# Minibinder variants against a bacterial polyketide cyclase

The target is a bacterial polyketide cyclase.

Target sequence: MKNITFAIAASLAFCLHAAYAADDARLERNKKAVLDFYDKGLNQKDFDAASEHFGATYIQHNPIAADGPQGFKAFVEFLKSKFPQSRSEVKRVFAEGDYVILHVHAMREPGTRGAAIVDIFRLDANGKIVEHWDVRQDVPEKAANNNTMF

Starting binder: MSQAERLIVAFFSELEQLLGKAPPKVRKIIEETAEKIRKGNIPPVEEVYKILKKILDDPDLPEDIDMLAFFLFFVLVIEEEAKK

Predicted structure:
């Protein structure tokens, strides 16, 4: 009787632990997918390689980008043409549920002031990117503090 | 509206927020184009290419206006290719 009670409790603890481990692995998979997408697209300027991360849709919420993968393609081609040395440095990455959030220092050339960007991505059950939002703030020449935006 | 028209409207709305930085010729172009858009007269893509070329040819163009104008050019090229 007591051995059966311990076996049930151990089985429940194992199941709970396995569920947390599976969720954690999914979040880490999603972070890796977004980081790879971001580097391939924006740093390597390789739309084809980055586009392998797209799911069935790519819903775009940036008001100056076209919806779908073609909107992202246009931005990659713009960077290749206008700012071929541009670099986006991911400072922080977070994941929760189906969402990944990046805190990014985007620079037209390495060493320039650039902008702080927060990107939000949603991934599907297969870890493919299906939705994107962002906000941008230029890095000012002077600030009220000495901590940077990063 | 078509997707190209949505992009033209959105970009010229952003360009209007930068009018204070615009050289005189570029300011006039942005203001006139935005006014046409407000009246429901969205210029066709081929006319927008000509407008963007005039903006981008200004030797005193601020970088943020240059970026937006050049980006609209690439977005419209990609969008028009997708229609084929």
């Amino acid at each position: 009787m007591k051995n059966i009670t311990f076996a049930i409790a151990a089985s429940l603890a194992f199941c709970l632990h396995a569920a947390y481990a599976a969720d954690d692995a999914r979040l880490e998979r999603n972070k890796k997918a977004v980081l790879d997408f971001y580097d391939k697209g924006l740093n390597q300027k390789d739309f084809d390689a980055a586009s392998e991360h797209f799911g069935a849709t790519y819903i775009q919420h940036n008001p100056i980008a076209a919806d779908g993968p073609q909107g992202f393609k246009a931005f990659v081609e713009f960077l290749k043409s206008k700012f071929p040395q541009s670099r986006s440095e991911v400072k922080r990455v977070f994941a929760e549920g189906d969402y990944v959030i990046l805190h990014v220092h985007a620079m037209r050339e390495p060493g320039t002031r650039g902008a702080a960007i927060v990107d939000i991505f949603r991934l599907d059950a297969n870890g493919k990117i299906v939705e994107h939002w962002d906000v941008r703030q230029d890095v000012p020449e002077k600030a009220a503090n000495n901590n940077t935006m990063f | 509206m078509s997707q190209a028209e949505r992009l033209i409207v959105a970009f010229f709305s952003e360009l209007e927020q930068l009018l204070g930085k615009a050289p005189p010729k570029v300011r006039k172009i942005i203001e006139e184009t935005a006014e046409k858009i407000r009246k429901g007269n969205i210029p066709p893509v081929e006319e927008v290419y000509k407008i963007l070329k005039k903006i981008l040819d200004d030797p005193d163009l601020p970088e943020d206006i240059d970026m937006l104008a050049f980006f609209l050019f690439f977005v419209l090229v990609i969008e028009e290719e997708a229609k084929k």

All structures and outcomes here are computed rather than measured, with each effect inferred by comparing predicted interfaces.

## Contacts along helices 1 and 4

The first mutant changes binder Gln3 to Lys in helix 1 and ranks lower than the starting design. Gln3 only grazes target Ala66 and Asp67. A lysine might be expected to suit the nearby aspartate, but the mutant cannot be placed reliably on the target, so contacts do not explain the drop.

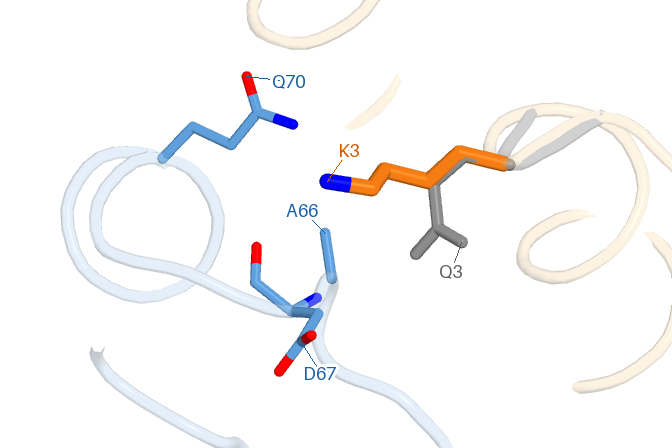
Gln3 to Lys, overlaid on the earlier pose, with the old side chain in gray, the new one in orange and target Ala66, Asp67 and Gln70 in blue. Throughout, dashed lines are the polar contacts of just the one model drawn; only those that persist from model to model count as bonds in the text.

Changing binder Phe74 to Asp in helix 4 is predicted to be deleterious. The ring lies against target Glu77, Phe78 and Ser81, while the mutant has no dependable binding geometry. Aspartate probably gives up that packing and brings a negative charge close to Glu77.

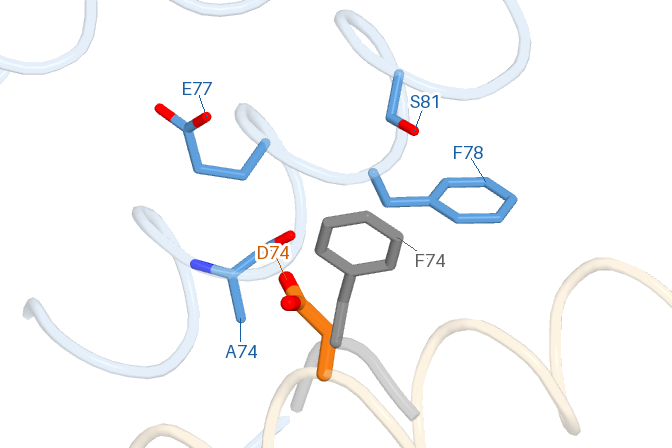
Phe74 to Asp, with target Ala74, Glu77, Phe78 and Ser81.

Shortening binder Ile78 to Val, a turn further along, is predicted to be neutral. Both side chains rest on target Gln70 and Ala74, so the extra methyl group seems dispensable here. The starting design remains the best so far.

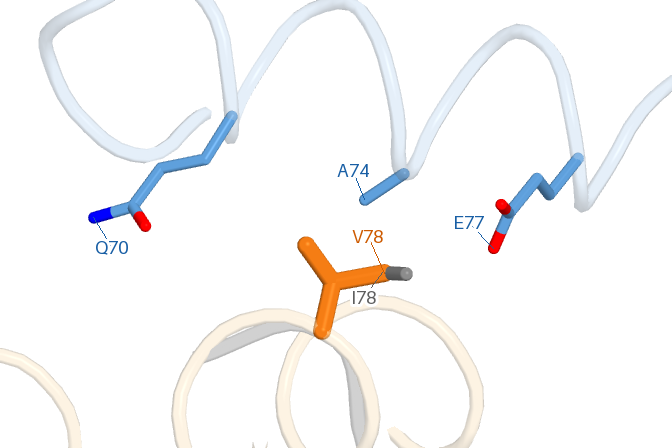
Ile78 to Val, with target Gln70, Ala74 and Glu77.

The mutant with binder Phe11 changed to Val is a poorer predicted binder. From helix 1, Phe11 makes a hydrophobic contact with Ile64 in a target loop. No reliable complex emerges with valine, which is also nonpolar but may be too short to fill the space.

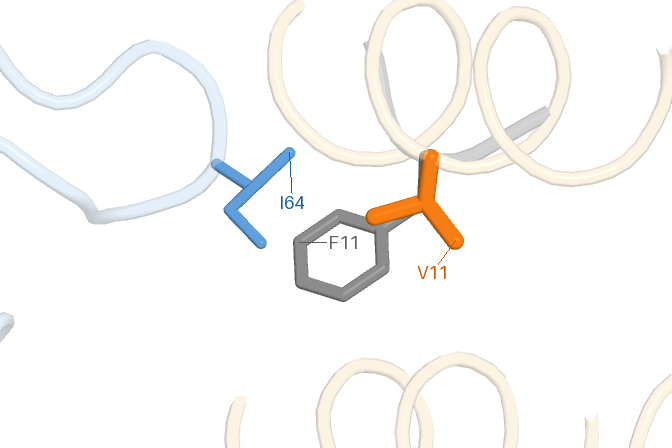
Phe11 to Val, overlaid on the earlier pose beside target Ile64.

Enlarging the neighboring binder Ala10 to Ile lowers predicted affinity. Alanine sits at the edge of the same loop, lightly touching target Pro63 and Ile64. The mutant's placement is uncertain, though a bulky, β-branched side chain could crowd this edge.

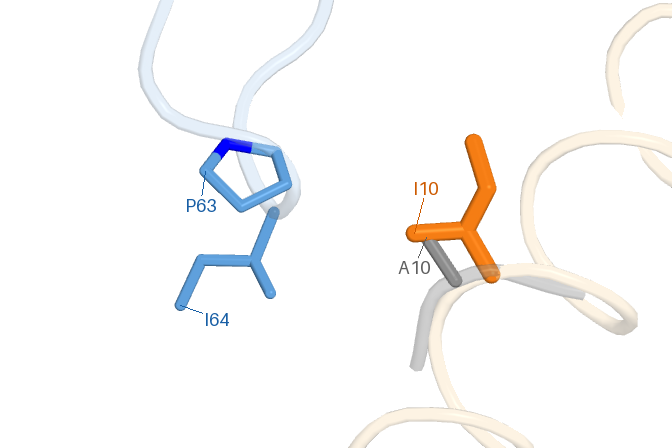
Ala10 to Ile, with target Pro63 and Ile64.

## Around target Lys82, and out on helix 3

With binder Asp66 changed to Phe in helix 4, the design ranks lower. Asp66 forms a salt bridge with target Lys82, which an uncharged ring cannot replace. Losing it is the likely cause, although the mutant gives no trustworthy pose to inspect.

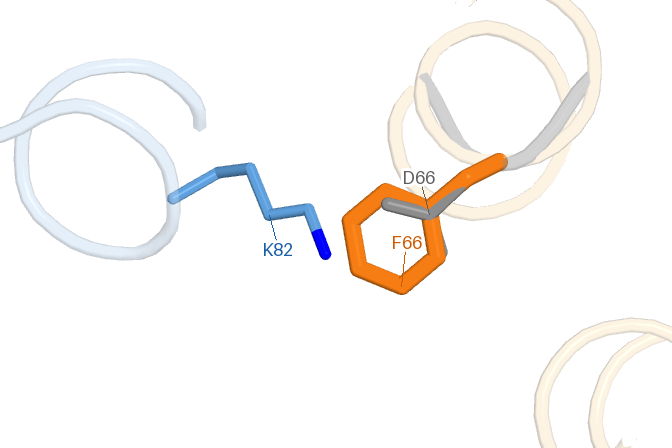
Asp66 to Phe, overlaid on the earlier pose beside target Lys82.

Changing binder Phe70 to Asp, one turn along, is predicted to be beneficial. The ring lay against target Phe78 and Lys82. Aspartate still touches both and adds a salt bridge to Lys82. That pairing appears to outweigh the packing lost elsewhere, as binder Leu7, Phe71 and Ile78 come away from target Ala66, Ile64 and Gln70, respectively. This mutant becomes the best design so far.

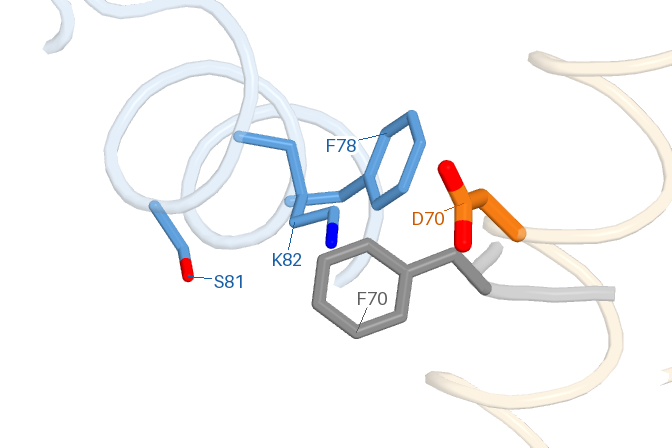
Phe70 to Asp, with target Phe78, Ser81 and Lys82.

Reversing a charge in helix 3, binder Glu46 to Lys, leaves the ranking about the same. Neither residue makes a lasting contact with the target, which plausibly explains the indifference. The edit is not kept.

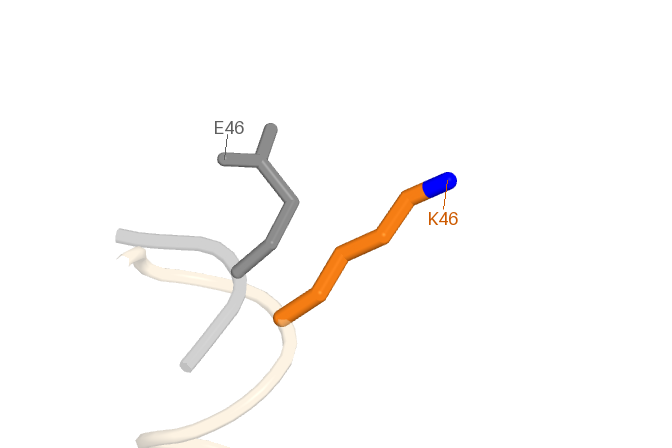
Glu46 to Lys, with no target residue near enough to show.

Changing the new binder Asp70 to Val is predicted to be strongly deleterious. Valine cannot form the salt bridge to target Lys82, and the binder no longer settles into a reliable pose. It may also be too small to pack against target Phe78 and Lys82 as the original ring did, leaving it with neither advantage.

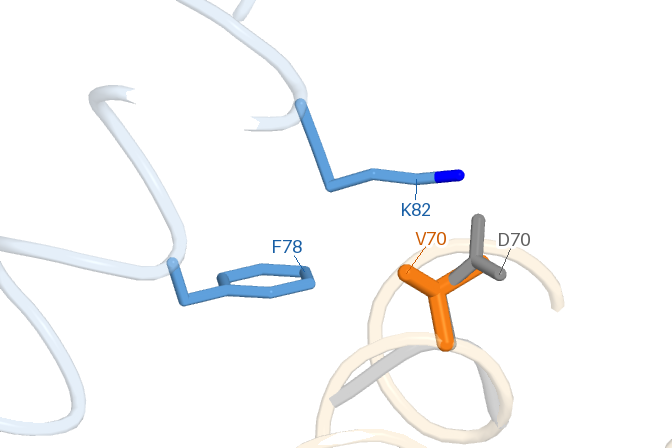
Asp70 to Val, overlaid on the earlier pose with target Phe78 and Lys82.

## Opposite target Ile64 and Ala74

Changing binder Ala10 to Asp has little effect on predicted affinity. In the best design so far, alanine rests against target Ile64, whereas aspartate only skims Pro63 and Ile64. Elsewhere, binder Glu14 gains packing with target Pro63, and binder Glu63 gains a salt bridge to target Arg136 while nearing the like-charged target Asp138. These effects may cancel, and Ala10 stays.

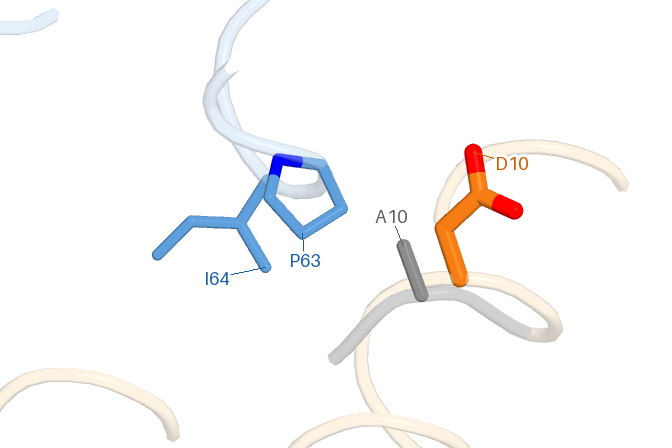
Ala10 to Asp, with target Pro63 and Ile64.

Trimming binder Val75 to Ala in helix 4 gives a better predicted binder. Both residues make only glancing contact with target Ala74, and the gains appear elsewhere: binder Leu7, Met67 and Phe71 now pack against target Ala66, Arg108 and Ala74, respectively. The smaller side chain, which also favors helices, may let the binder seat more closely. Ala75 joins Asp70 in the best design so far.

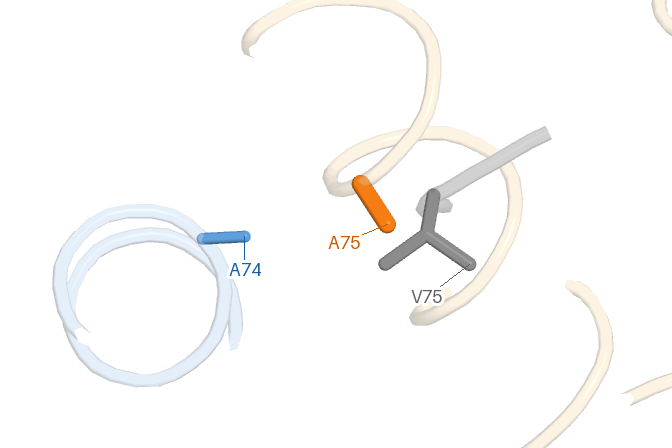
Val75 to Ala, with target Ala74.

## Helix 4 from target Arg108 to Gln70

The mutant that changes binder Met67 to Asp ranks higher. Methionine lay against target Phe78, Phe83 and Arg108. Aspartate keeps the Phe83 contact and forms salt bridges with both target Lys82 and Arg108, while binder Asp66 gains a backbone hydrogen bond to Lys82. Despite its aromatic residues, this patch seems to reward a carboxylate between its positive charges more than a flexible nonpolar chain. The edit is carried forward.

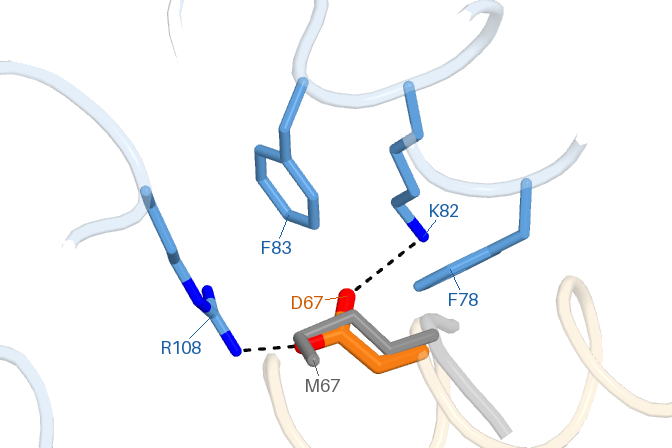
Met67 to Asp, with target Phe78, Lys82, Phe83 and Arg108.

Predicted affinity is much lower when binder Glu79 is changed to Tyr. Glutamate hardly reaches target Gln70, while tyrosine packs against target Ala66 and Gln70 and hydrogen-bonds to the backbone of target Gly71. However, binder Leu7 loses its contact with Ala66, and binder Ile78 parts from target Gln70 and Lys73. The large ring appears to make its contacts by displacing more useful ones, and Glu79 stays.

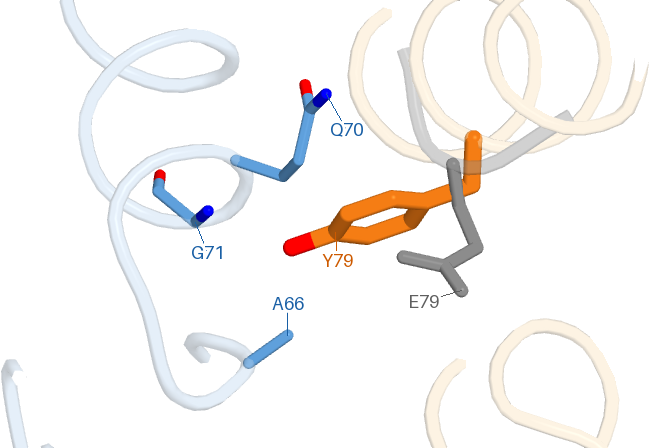
Glu79 to Tyr, with target Ala66, Gln70 and Gly71.

## The target's Ile64 loop and Phe78 helix

Shortening binder Glu14 to Asp in helix 1 makes a far poorer predicted binder. Glutamate lies against target Ile64, which aspartate scarcely reaches. Since the charge is unchanged, length probably matters, and aspartate's weaker preference for helices may add to the cost. The contact change alone is modest for so large a drop.

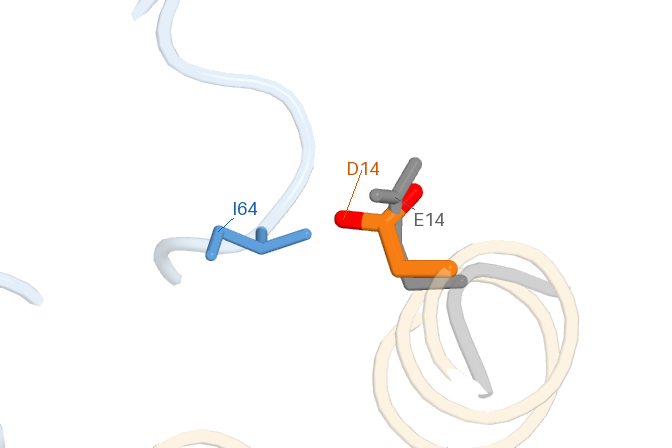
Glu14 to Asp, with target Ile64.

Changing binder Phe74 to Glu is predicted to be neutral. Of the ring's contacts with target Glu77, Phe78 and Ser81, glutamate retains only Phe78. A negative charge is therefore tolerated here, which suggests that the earlier aspartate suffered more from its shortness than its charge, although the two edits were made on different backgrounds. Phe74 is retained.

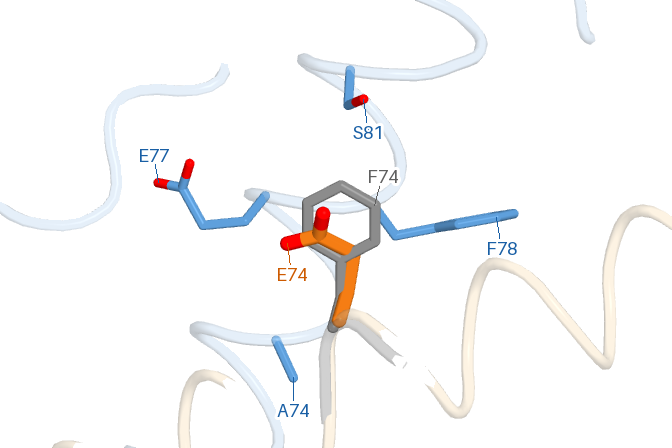
Phe74 to Glu, with target Ala74, Glu77, Phe78 and Ser81.

With binder Leu7 changed to Gln in helix 1, the mutant ranks below the best design so far. Leucine sits against target Ala66, while glutamine only brushes it. A polar amide is probably a poorer partner for alanine's methyl group, and the edit is dropped.

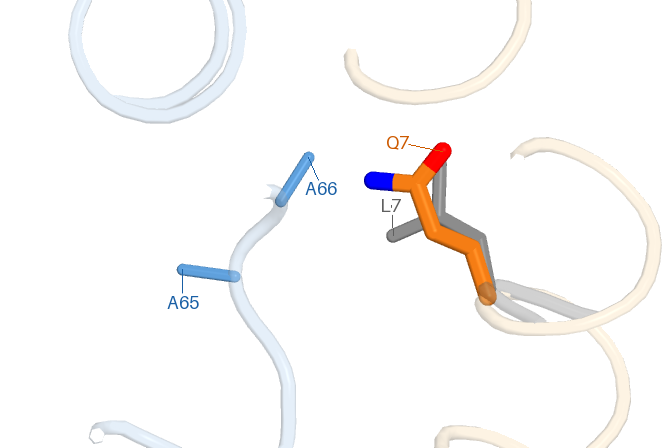
Leu7 to Gln, with target Ala65 and Ala66.

## The whole interface

The best design overall combines Phe70 to Asp, Val75 to Ala and Met67 to Asp. It ranks far higher than the start, and its interface is predicted with confidence.

Final binder: MSQAERLIVAFFSELEQLLGKAPPKVRKIIEETAEKIRKGNIPPVEEVYKILKKILDDPDLPEDIDDLADFLFFALVIEEEAKK

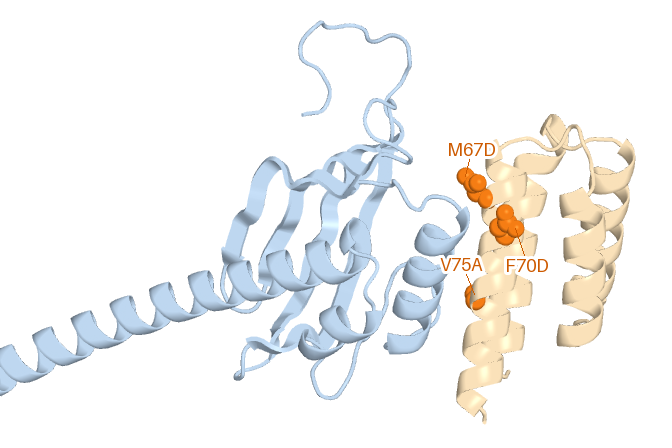
The final complex, with the target in pale blue, the binder in pale orange and side chains that differ from the start as orange spheres.

The predictions favor an acidic stretch on binder helix 4 facing target Lys82 and Arg108. Binder Glu63 pairs with the arginine, Asp66 and Asp70 with the lysine, and Asp67 with both. At positions 66, 67 and 70, aspartate ranks above every nonpolar residue compared with it.

Further along, the modelled interface relies on packing. Binder Phe71, which was never varied, meets target Ile64, Ala74, Phe75 and Phe78. Binder position 74 accepts Phe or Glu, both long enough to reach target Phe78, position 78 accepts Ile or Val, and position 75 fares better with the small Ala. On helix 1, the predictions favor nonpolar Leu7 against target Ala66, and the reach of Phe11 and Glu14 against target Ile64.

They argue against shortening binder residues 11 or 14, placing Asp at 74, Gln at 7 or Lys at 3, and adding bulk such as Ile at 10 or Tyr at 79, even where the larger side chain makes new contacts of its own.